Scientist: The target is a restriction endonuclease from Acinetobacter, or possibly one domain of it, and the design is an 88-residue minibinder.

Target sequence: MLTNQGILDPRVIKFMTRLNPASYQDFVDLLYSDLDGILREIQASRKLTVKKYPDVNSDEAVFKVFEDDINTQIVRDLKLLNYDAVHDKFDNGHVDIHVEVSGFPFKWLGESKIWKGVSKIEGGFKQLLEDYSTGEDNANCGGVLIYAVDTDYNTNQMLKIWYEDLAEASKDSTRNQNLQGLTLEWPDENKNIFYSTQIHPHSGLSGYKVRHCILNLKSK

Starting binder: SEEKKKALAETKPLFAWYADGYELQLSLIDEAIKEDQDKLARLGSGDDADLTKYLIAELKALRAYAEDVRNTFLPGAKQTVEEMEAAL

Predicted structure:
Amino acid sequence: MLTNQGILDPRVIKFMTRLNPASYQDFVDLLYSDLDGILREIQASRKLTVKKYPDVNSDEAVFKVFEDDINTQIVRDLKLLNYDAVHDKFDNGHVDIHVEVSGFPFKWLGESKIWKGVSKIEGGFKQLLEDYSTGEDNANCGGVLIYAVDTDYNTNQMLKIWYEDLAEASKDSTRNQNLQGLTLEWPDENKNIFYSTQIHPHSGLSGYKVRHCILNLKSK
Amino acid sequence: SEEKKKALAETKPLFAWYADGYELQLSLIDEAIKEDQDKLARLGSGDDADLTKYLIAELKALRAYAEDVRNTFLPGAKQTVEEMEAAL
């Protein structure tokens, strides 16, 4: 490929990769780069977004509409980058963020949750593992997106609490059996992103890798 | 070299397909802008209108970027491939 010689503009290379990814991993790597940009833009407007939902911490109907609006915005932005992205698609349950590339067998599933404590996040991860995903070839990566609203914790503290709870769950035989033996990786201590890797409970195939990240929607 | 000739021959036909992909992207952005402009007209003023104005500005920036790729960078990449092929 001429890209190995540095001849093409990086913007053209990125566009070509979106439409014609050479592998599942190339698709996932580019998707994560695009998601990071999308989430950064949503964070840049967070005070305008939060003003629309003044009762987001006190009314469950309001926080569900807020969660849905963020998911809809992410999916719209992915569609504008030529991903085949859908919000609330039925795939053995209603998947928050469903991403494919037209003409390829690649699938990526994301589950989002407003931070309402670690058990809420674990519930979302459980839905991803048990209800939607398979961990099969070309569907061997997924995501957990945490939406941080106003609390006493900063986003790094929230994500560390989740990381530590998941680490404990992976070693505790009295907890969810589908979390047993998973491994965790936090490759850059200056980023609020960590990964879990496990044998998928449905397919039994190794290497199901989930990206856990947090979107800062705090108003304060 | 034969490897370079093969890479050029494989890359060159894709530019029409990539150009079609960018026309689709521009069309999708234009639809999103129109949808948000119509929404803003219905809202008038308030917090939801302020967010909608912000999102329209972001869509216009994305459109300008996509238009630059279509009009400048993609044709420039095509020309570079054609020049390399001619030099062989």
């Amino acid at each position: 490929m001429l890209t190995n010689q540095g001849i093409l503009d990086p913007r053209v290379i990125k566009f070509m990769t979106r439409l014609n990814p050479a592998s599942y991993q190339d698709f996932v790597d580019l998707l994560y780069s695009d998601l990071d940009g999308i989430l950064r833009e949503i964070q840049a407007s967070r005070k305008l977004t939060v003003k629309k939902y003044p009762d987001v911490n006190s009314d469950e109907a309001v926080f569900k509409v807020f969660e849905d609006d963020i998911n809809t915005q992410i999916v719209r932005d992915l569609k504008l980058l030529n991903y085949d992205a859908v919000h609330d698609k039925f795939d053995n349950g209603h998947v928050d963020i469903h991403v494919e590339v037209s003409g390829f067998p690649f699938k990526w599933l994301g589950e989002s949750k407003i931070w309402k404590g670690v058990s809420k996040i674990e519930g979302g991860f459980k839905q991803l593992l048990e209800d939607y995903s398979t961990g099969e070839d070309n569907a061997n990566c997924g995501g957990v997106l945490i939406y941080a609203v106003d609390t006493d914790y900063n986003t790094n503290q929230m994500l560390k609490i989740w990381y530590e709870d998941l680490a404990e769950a992976s070693k505790d035989s009295t907890r969810n059996q589908n979390l047993q033996g998973l491994t965790l990786e936090w490759p850059d201590e200056n980023k609020n992103i960590f990964y879990s890797t496990q044998i998928h409970p449905h397919s039994g195939l190794s290497g199901y890798k989930v990206r856990h990240c947090i979107l800062n929607l705090k108003s304060k | 070299s034969e490897e370079k000739k093969k890479a050029l021959a494989e890359t060159k036909p894709l530019f029409a397909w990539y150009a079609d992909g960018y026309e689709l992207q521009l069309s999708l952005i234009d639809e999103a802008i129109k949808e948000d402009q119509d929404k803003l007209a219905r809202l008038g003023s308030g917090d939801d209108a302020d967010l909608t104005k912000y999102l329209i500005a972001e869509l216009k920036a994305l459109r300008a970027y996509a238009e630059d790729v279509r009009n400048t960078f993609l044709p420039g990449a095509k020309q570079t491939v054609e020049e390399m092929e001619a030099a062989l």

Where do they meet?

Colleague: The binder's two helices lie on a mostly helical surface. There the target offers hydrophobic I7, V12, F15, L19, L48 and L80, along with positively charged R11, K51, K52 and R76. Every structure and effect here is a computed prediction, not a measurement.

Scientist: Take I29→P with L51→I. The binder's I29 rests on the target's L80, and its L51 on L48 and K52. What happens?

Colleague: Predicted affinity is much lower, and no reliable binding arrangement emerges. Proline probably disrupts the first helix, though branched isoleucine could also fit poorly.

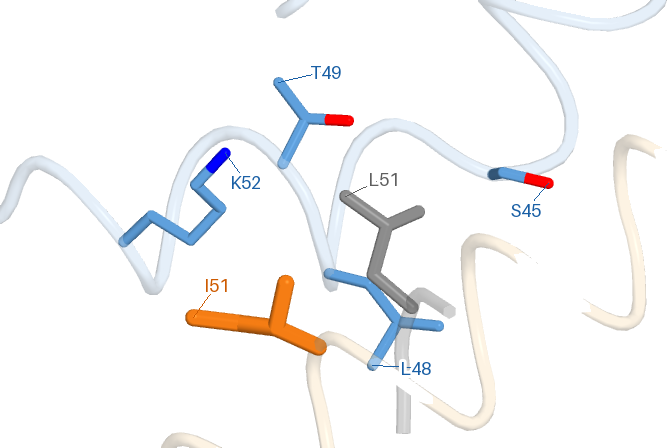
L51→I is shown near the target's L48 and K52, with the old side chain gray, the new one orange and target residues blue. Throughout, dashed lines are the polar contacts of just the one model drawn; the text follows the consensus of the predictions, so the two can differ.

Scientist: What about A7→G and D47→G? The binder's A7 grazes the target's L2, while D47 lies against K51 and forms a salt bridge with it.

Colleague: That variant underperforms badly in silico and has no dependable pose. Glycine cannot pair with lysine, and two flexible residues may loosen the helices.

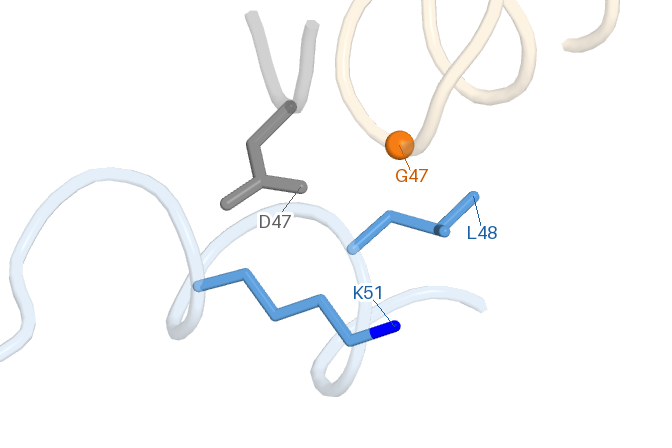
D47→G is shown beside the target's L48 and K51.

Scientist: Now G21→E and Q25→V. G21 skims the target's F15, L19 and N82; Q25 touches N82 and hydrogen-bonds to L80's backbone.

Colleague: It is predicted to bind far more weakly, with its placement uncertain. Valine cannot make that side-chain hydrogen bond, and glutamate may crowd the space glycine leaves open.

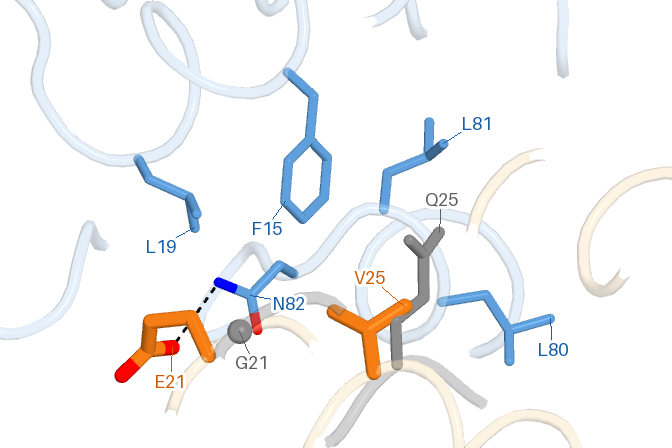
Q25→V and G21→E appear with the target's F15, L19, L80 and N82.

Scientist: And E3→K with W17→F? The binder's E3 has no consistent contact, while W17 leans on the target's L19 and N20.

Colleague: Predicted affinity is much higher, so both mutations enter the incumbent, the best design so far. K3 also makes no lasting contact, and F17 keeps only L19. Elsewhere, the binder's V69 and T72 gain contact with the target's V12, although Y18 leaves F15. The smaller ring may let the helices settle better, but the mutations' contributions cannot be separated.

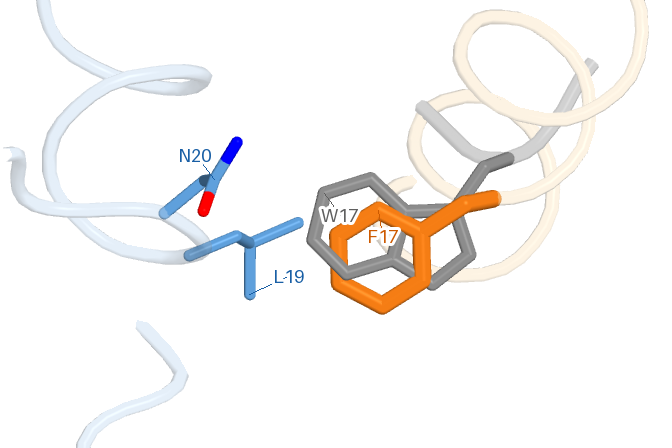
W17→F is shown next to the target's L19 and N20.

Scientist: On that incumbent, consider A32→F and E83→T. A32 sits against the target's R76 and L80, and E83 has no regular partner.

Colleague: This one underperforms by a wide margin in silico. F32 adds contact with K79, and T83 still has no partner. The binder shifts, and its Y18 loses the target's L19 and N20. The bulky ring may wedge open a close fit.

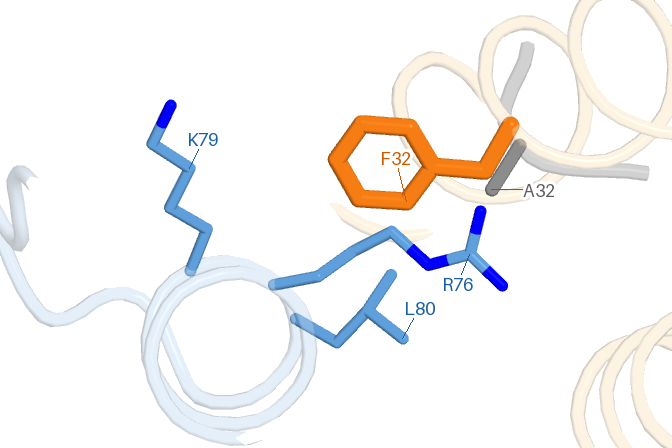
A32→F appears among the target's R76, K79 and L80.

Scientist: Next come D36→G and T72→S. D36 forms a salt bridge with the target's R76; T72 touches G6, D9 and V12 and hydrogen-bonds to R11.

Colleague: Predicted affinity is far lower. Neither replacement holds a contact, the pose moves, and the binder's I29 and A32 come off L80. Removing a charge pair and threonine's methyl group plausibly loosens two separate anchors.

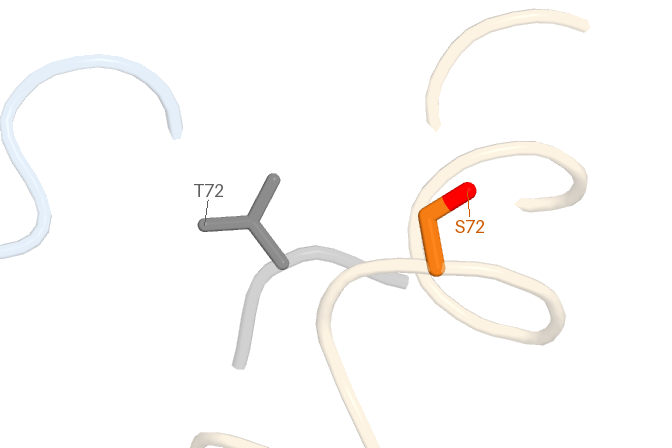
T72→S is shown with the old binder overlaid on the new pose and no target residue near enough to draw.

Scientist: How about L28→V and L51→Y? L28 only brushes the target's K79, L80 and N82, while L51 meets L48 and K52.

Colleague: The pair is predicted to bind much more weakly, without a trustworthy pose. Tyrosine may be too large for that spot, and valine suits helices less well than leucine.

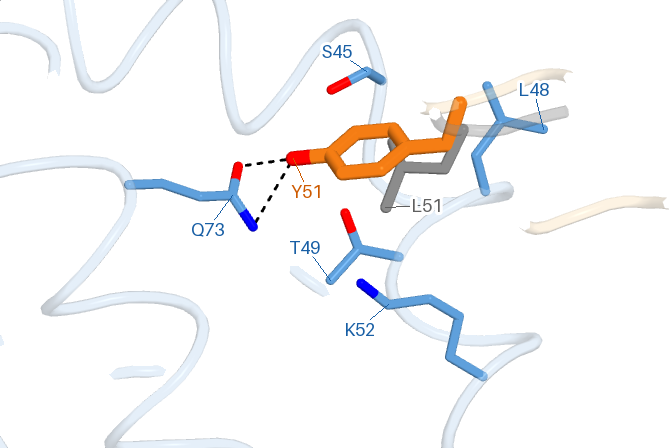
L51→Y is shown near the target's S45, L48 and K52.

Scientist: Then Y22→H and D48→E. The binder's Y22 rests on the target's F15, and D48 on K52.

Colleague: This variant outperforms the incumbent in silico and replaces it. H22 keeps F15, while E48 both lies against K52 and forms a salt bridge with it, although the binder's D47 loses its bridge to K51. Glutamate's extra reach may help, but histidine could contribute too.

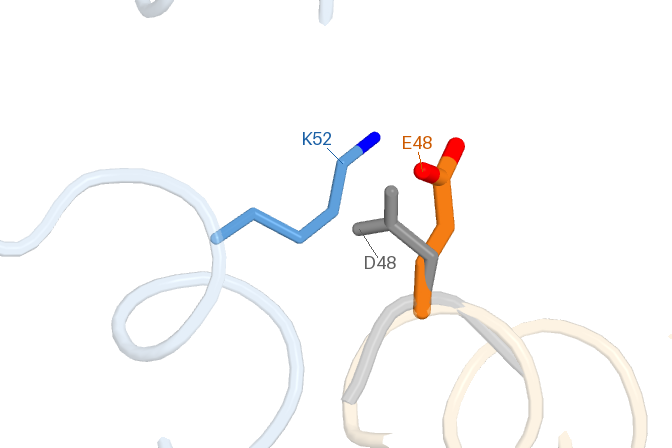
D48→E appears beside the target's K52.

Scientist: What follows from L28→S with E48→D? L28 lightly touches the target's K79 and L80, and E48 has that pairing with K52.

Colleague: Predicted affinity is sharply lower. S28 just grazes L80, and D48 keeps the salt bridge but loses the packing. Farther off, the binder's F73 and T80 lose the target's I7. Leucine may support the binder's own fold, so I can't pin this on aspartate alone.

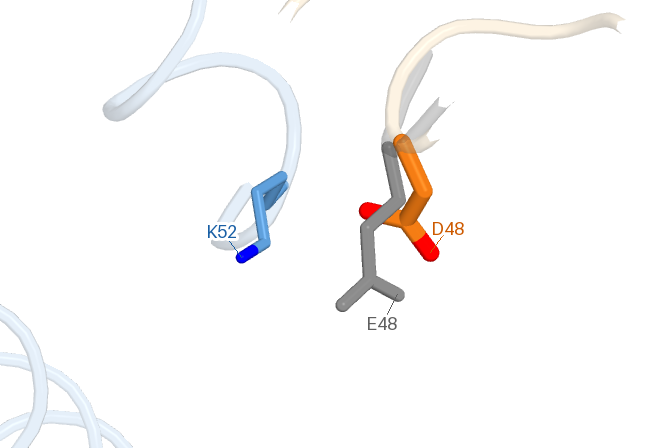
E48→D is shown with the target's K52.

Scientist: Suppose it's E48→Y with E83→T. E48 pairs with the target's K52, and E83 now brushes L2 and T3.

Colleague: The variant is predicted to bind far more weakly, and its position is unresolved. Tyrosine cannot supply a negative charge for K52, a likely cost, though T83 may share the blame.

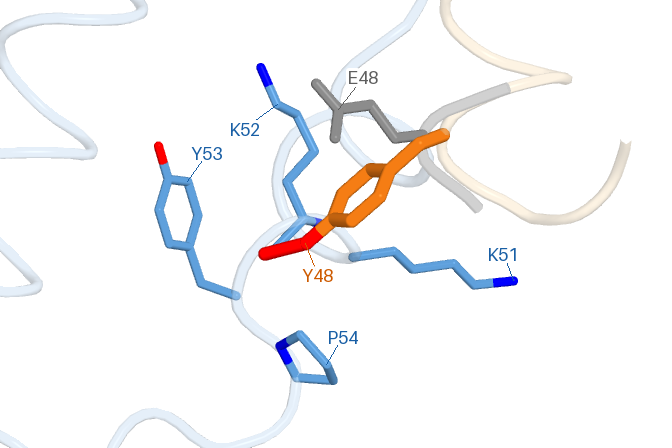
E48→Y appears near the target's K51, K52, Y53 and P54.

Scientist: And I29→V with F73→Y? I29 contacts the target's L80, while F73 covers I7 and V12.

Colleague: In silico, it underperforms heavily. V29 keeps L80, and Y73 keeps V12 but trades I7 for packing and a hydrogen bond with R11. The binder's D68 loses its salt bridge to R11, and V69 loses R11 and V12. The new hydrogen bond may come at the neighbors' expense.

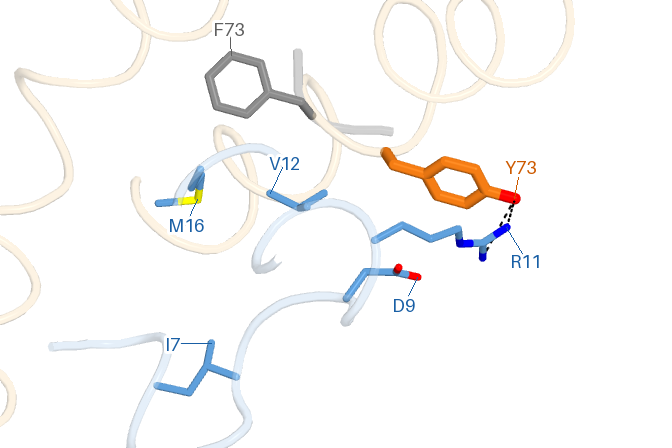
F73→Y is shown among the target's I7, R11 and V12.

Scientist: What of H22→F and L55→Q? H22 lies on the target's F15, and L55 hardly reaches Q73 and R76.

Colleague: Predicted affinity is essentially unchanged, so the incumbent stays. F22 keeps F15, and Q55 hydrogen-bonds to Q73. Position 22 seems to accept several rings, and the added bond brings no evident net gain.

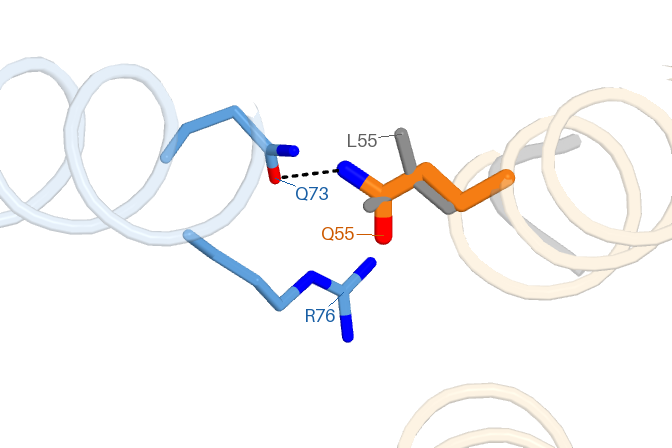
L55→Q appears beside the target's Q73 and R76.

Scientist: Consider L28→F and F73→L. L28 skims the target's K79 and L80, and F73 sits on I7 and V12.

Colleague: That combination is predicted to bind much more weakly. F28 remains at the fringe, while L73 touches R11 and V12 but not I7. The pose shifts, and the binder's V69 again loses R11 and V12. The resemblance to the Y73 variant suggests phenylalanine fits this patch particularly well, though neither mutation appears alone.

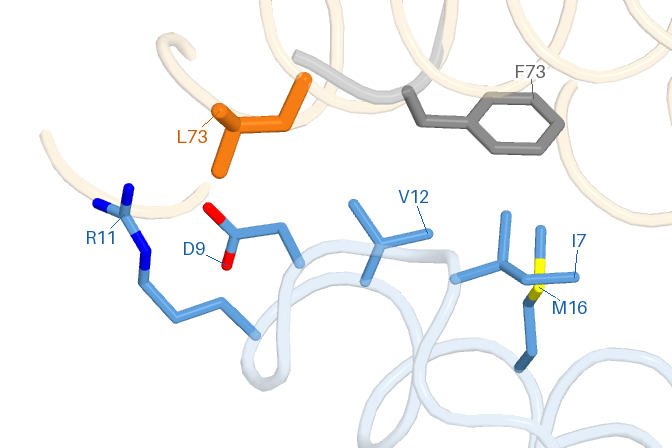
F73→L is shown with the target's I7, R11 and V12.

Scientist: How do Q25→Y and L51→E fare? Q25 hydrogen-bonds to the backbone of the target's L80, and L51 contacts L48.

Colleague: They underperform severely in silico, leaving no credible pose. Tyrosine probably cannot reproduce glutamine's bonding geometry, and glutamate puts a charge where a hydrophobic contact belongs.

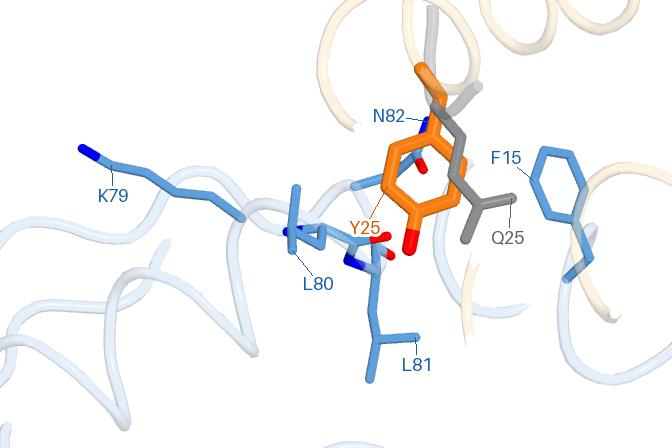
Q25→Y is shown near the target's L80 and N82, with the variant overlaid on the earlier design's pose.

Scientist: And L28→E with L51→T? L28 is at the edge of the target's K79 and L80, and L51 rests on L48.

Colleague: Predicted affinity is far lower, and the binder has no convincing placement. Both hydrophobic side chains become polar, which may weaken the fold as well as the contact with L48.

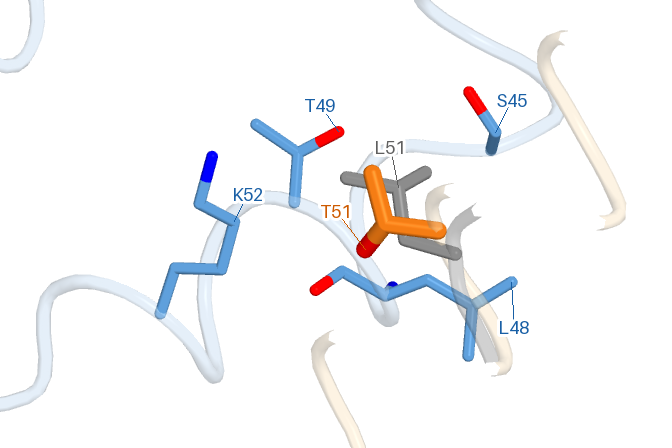
L51→T appears near the target's L48 and K52, with the variant overlaid on the earlier design's pose.

Scientist: Which design comes out best overall?

Colleague: The one carrying E3→K, W17→F, Y22→H and D48→E. It is predicted to bind much more tightly than the start, with a confidently modelled interface.

Final binder: SEKKKKALAETKPLFAFYADGHELQLSLIDEAIKEDQDKLARLGSGDEADLTKYLIAELKALRAYAEDVRNTFLPGAKQTVEEMEAAL

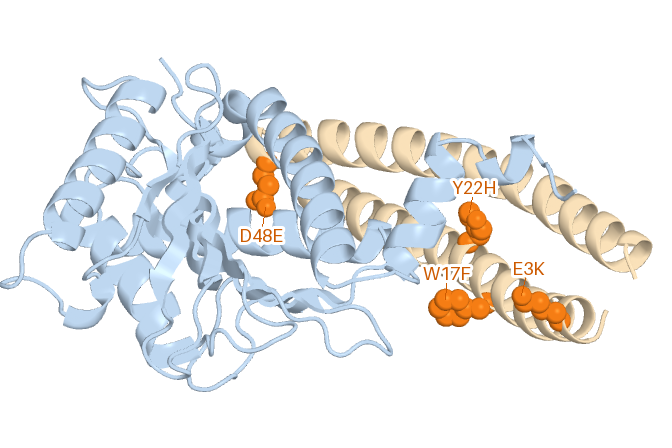
The whole final complex shows the target in pale blue, the binder in pale orange and the side chains that differ from the start as orange spheres.

Scientist: So what does this target want from a binder?

Colleague: The mutations all come in pairs, so single-position lessons are inferences. On the first helix, the predictions favor rings at 17, 18 and 22 against the target's F15, M16 and L19. Around its L80, they favor glutamine at 25 for the backbone hydrogen bond, isoleucine at 29 and small residues at 21 and 32. On the second helix, they favor leucine at 51 against L48, with V69, T72 and F73 covering the patch around the target's I7 and V12. Acidic side chains at 36, 48 and 68 complement its R76, K52 and R11.

The predictions discourage new glycines or prolines in the helices, extra bulk at close contacts, and replacing L51 or even L28, which has little target contact. An added hydrogen bond seems to offer little if it disturbs the surrounding packing.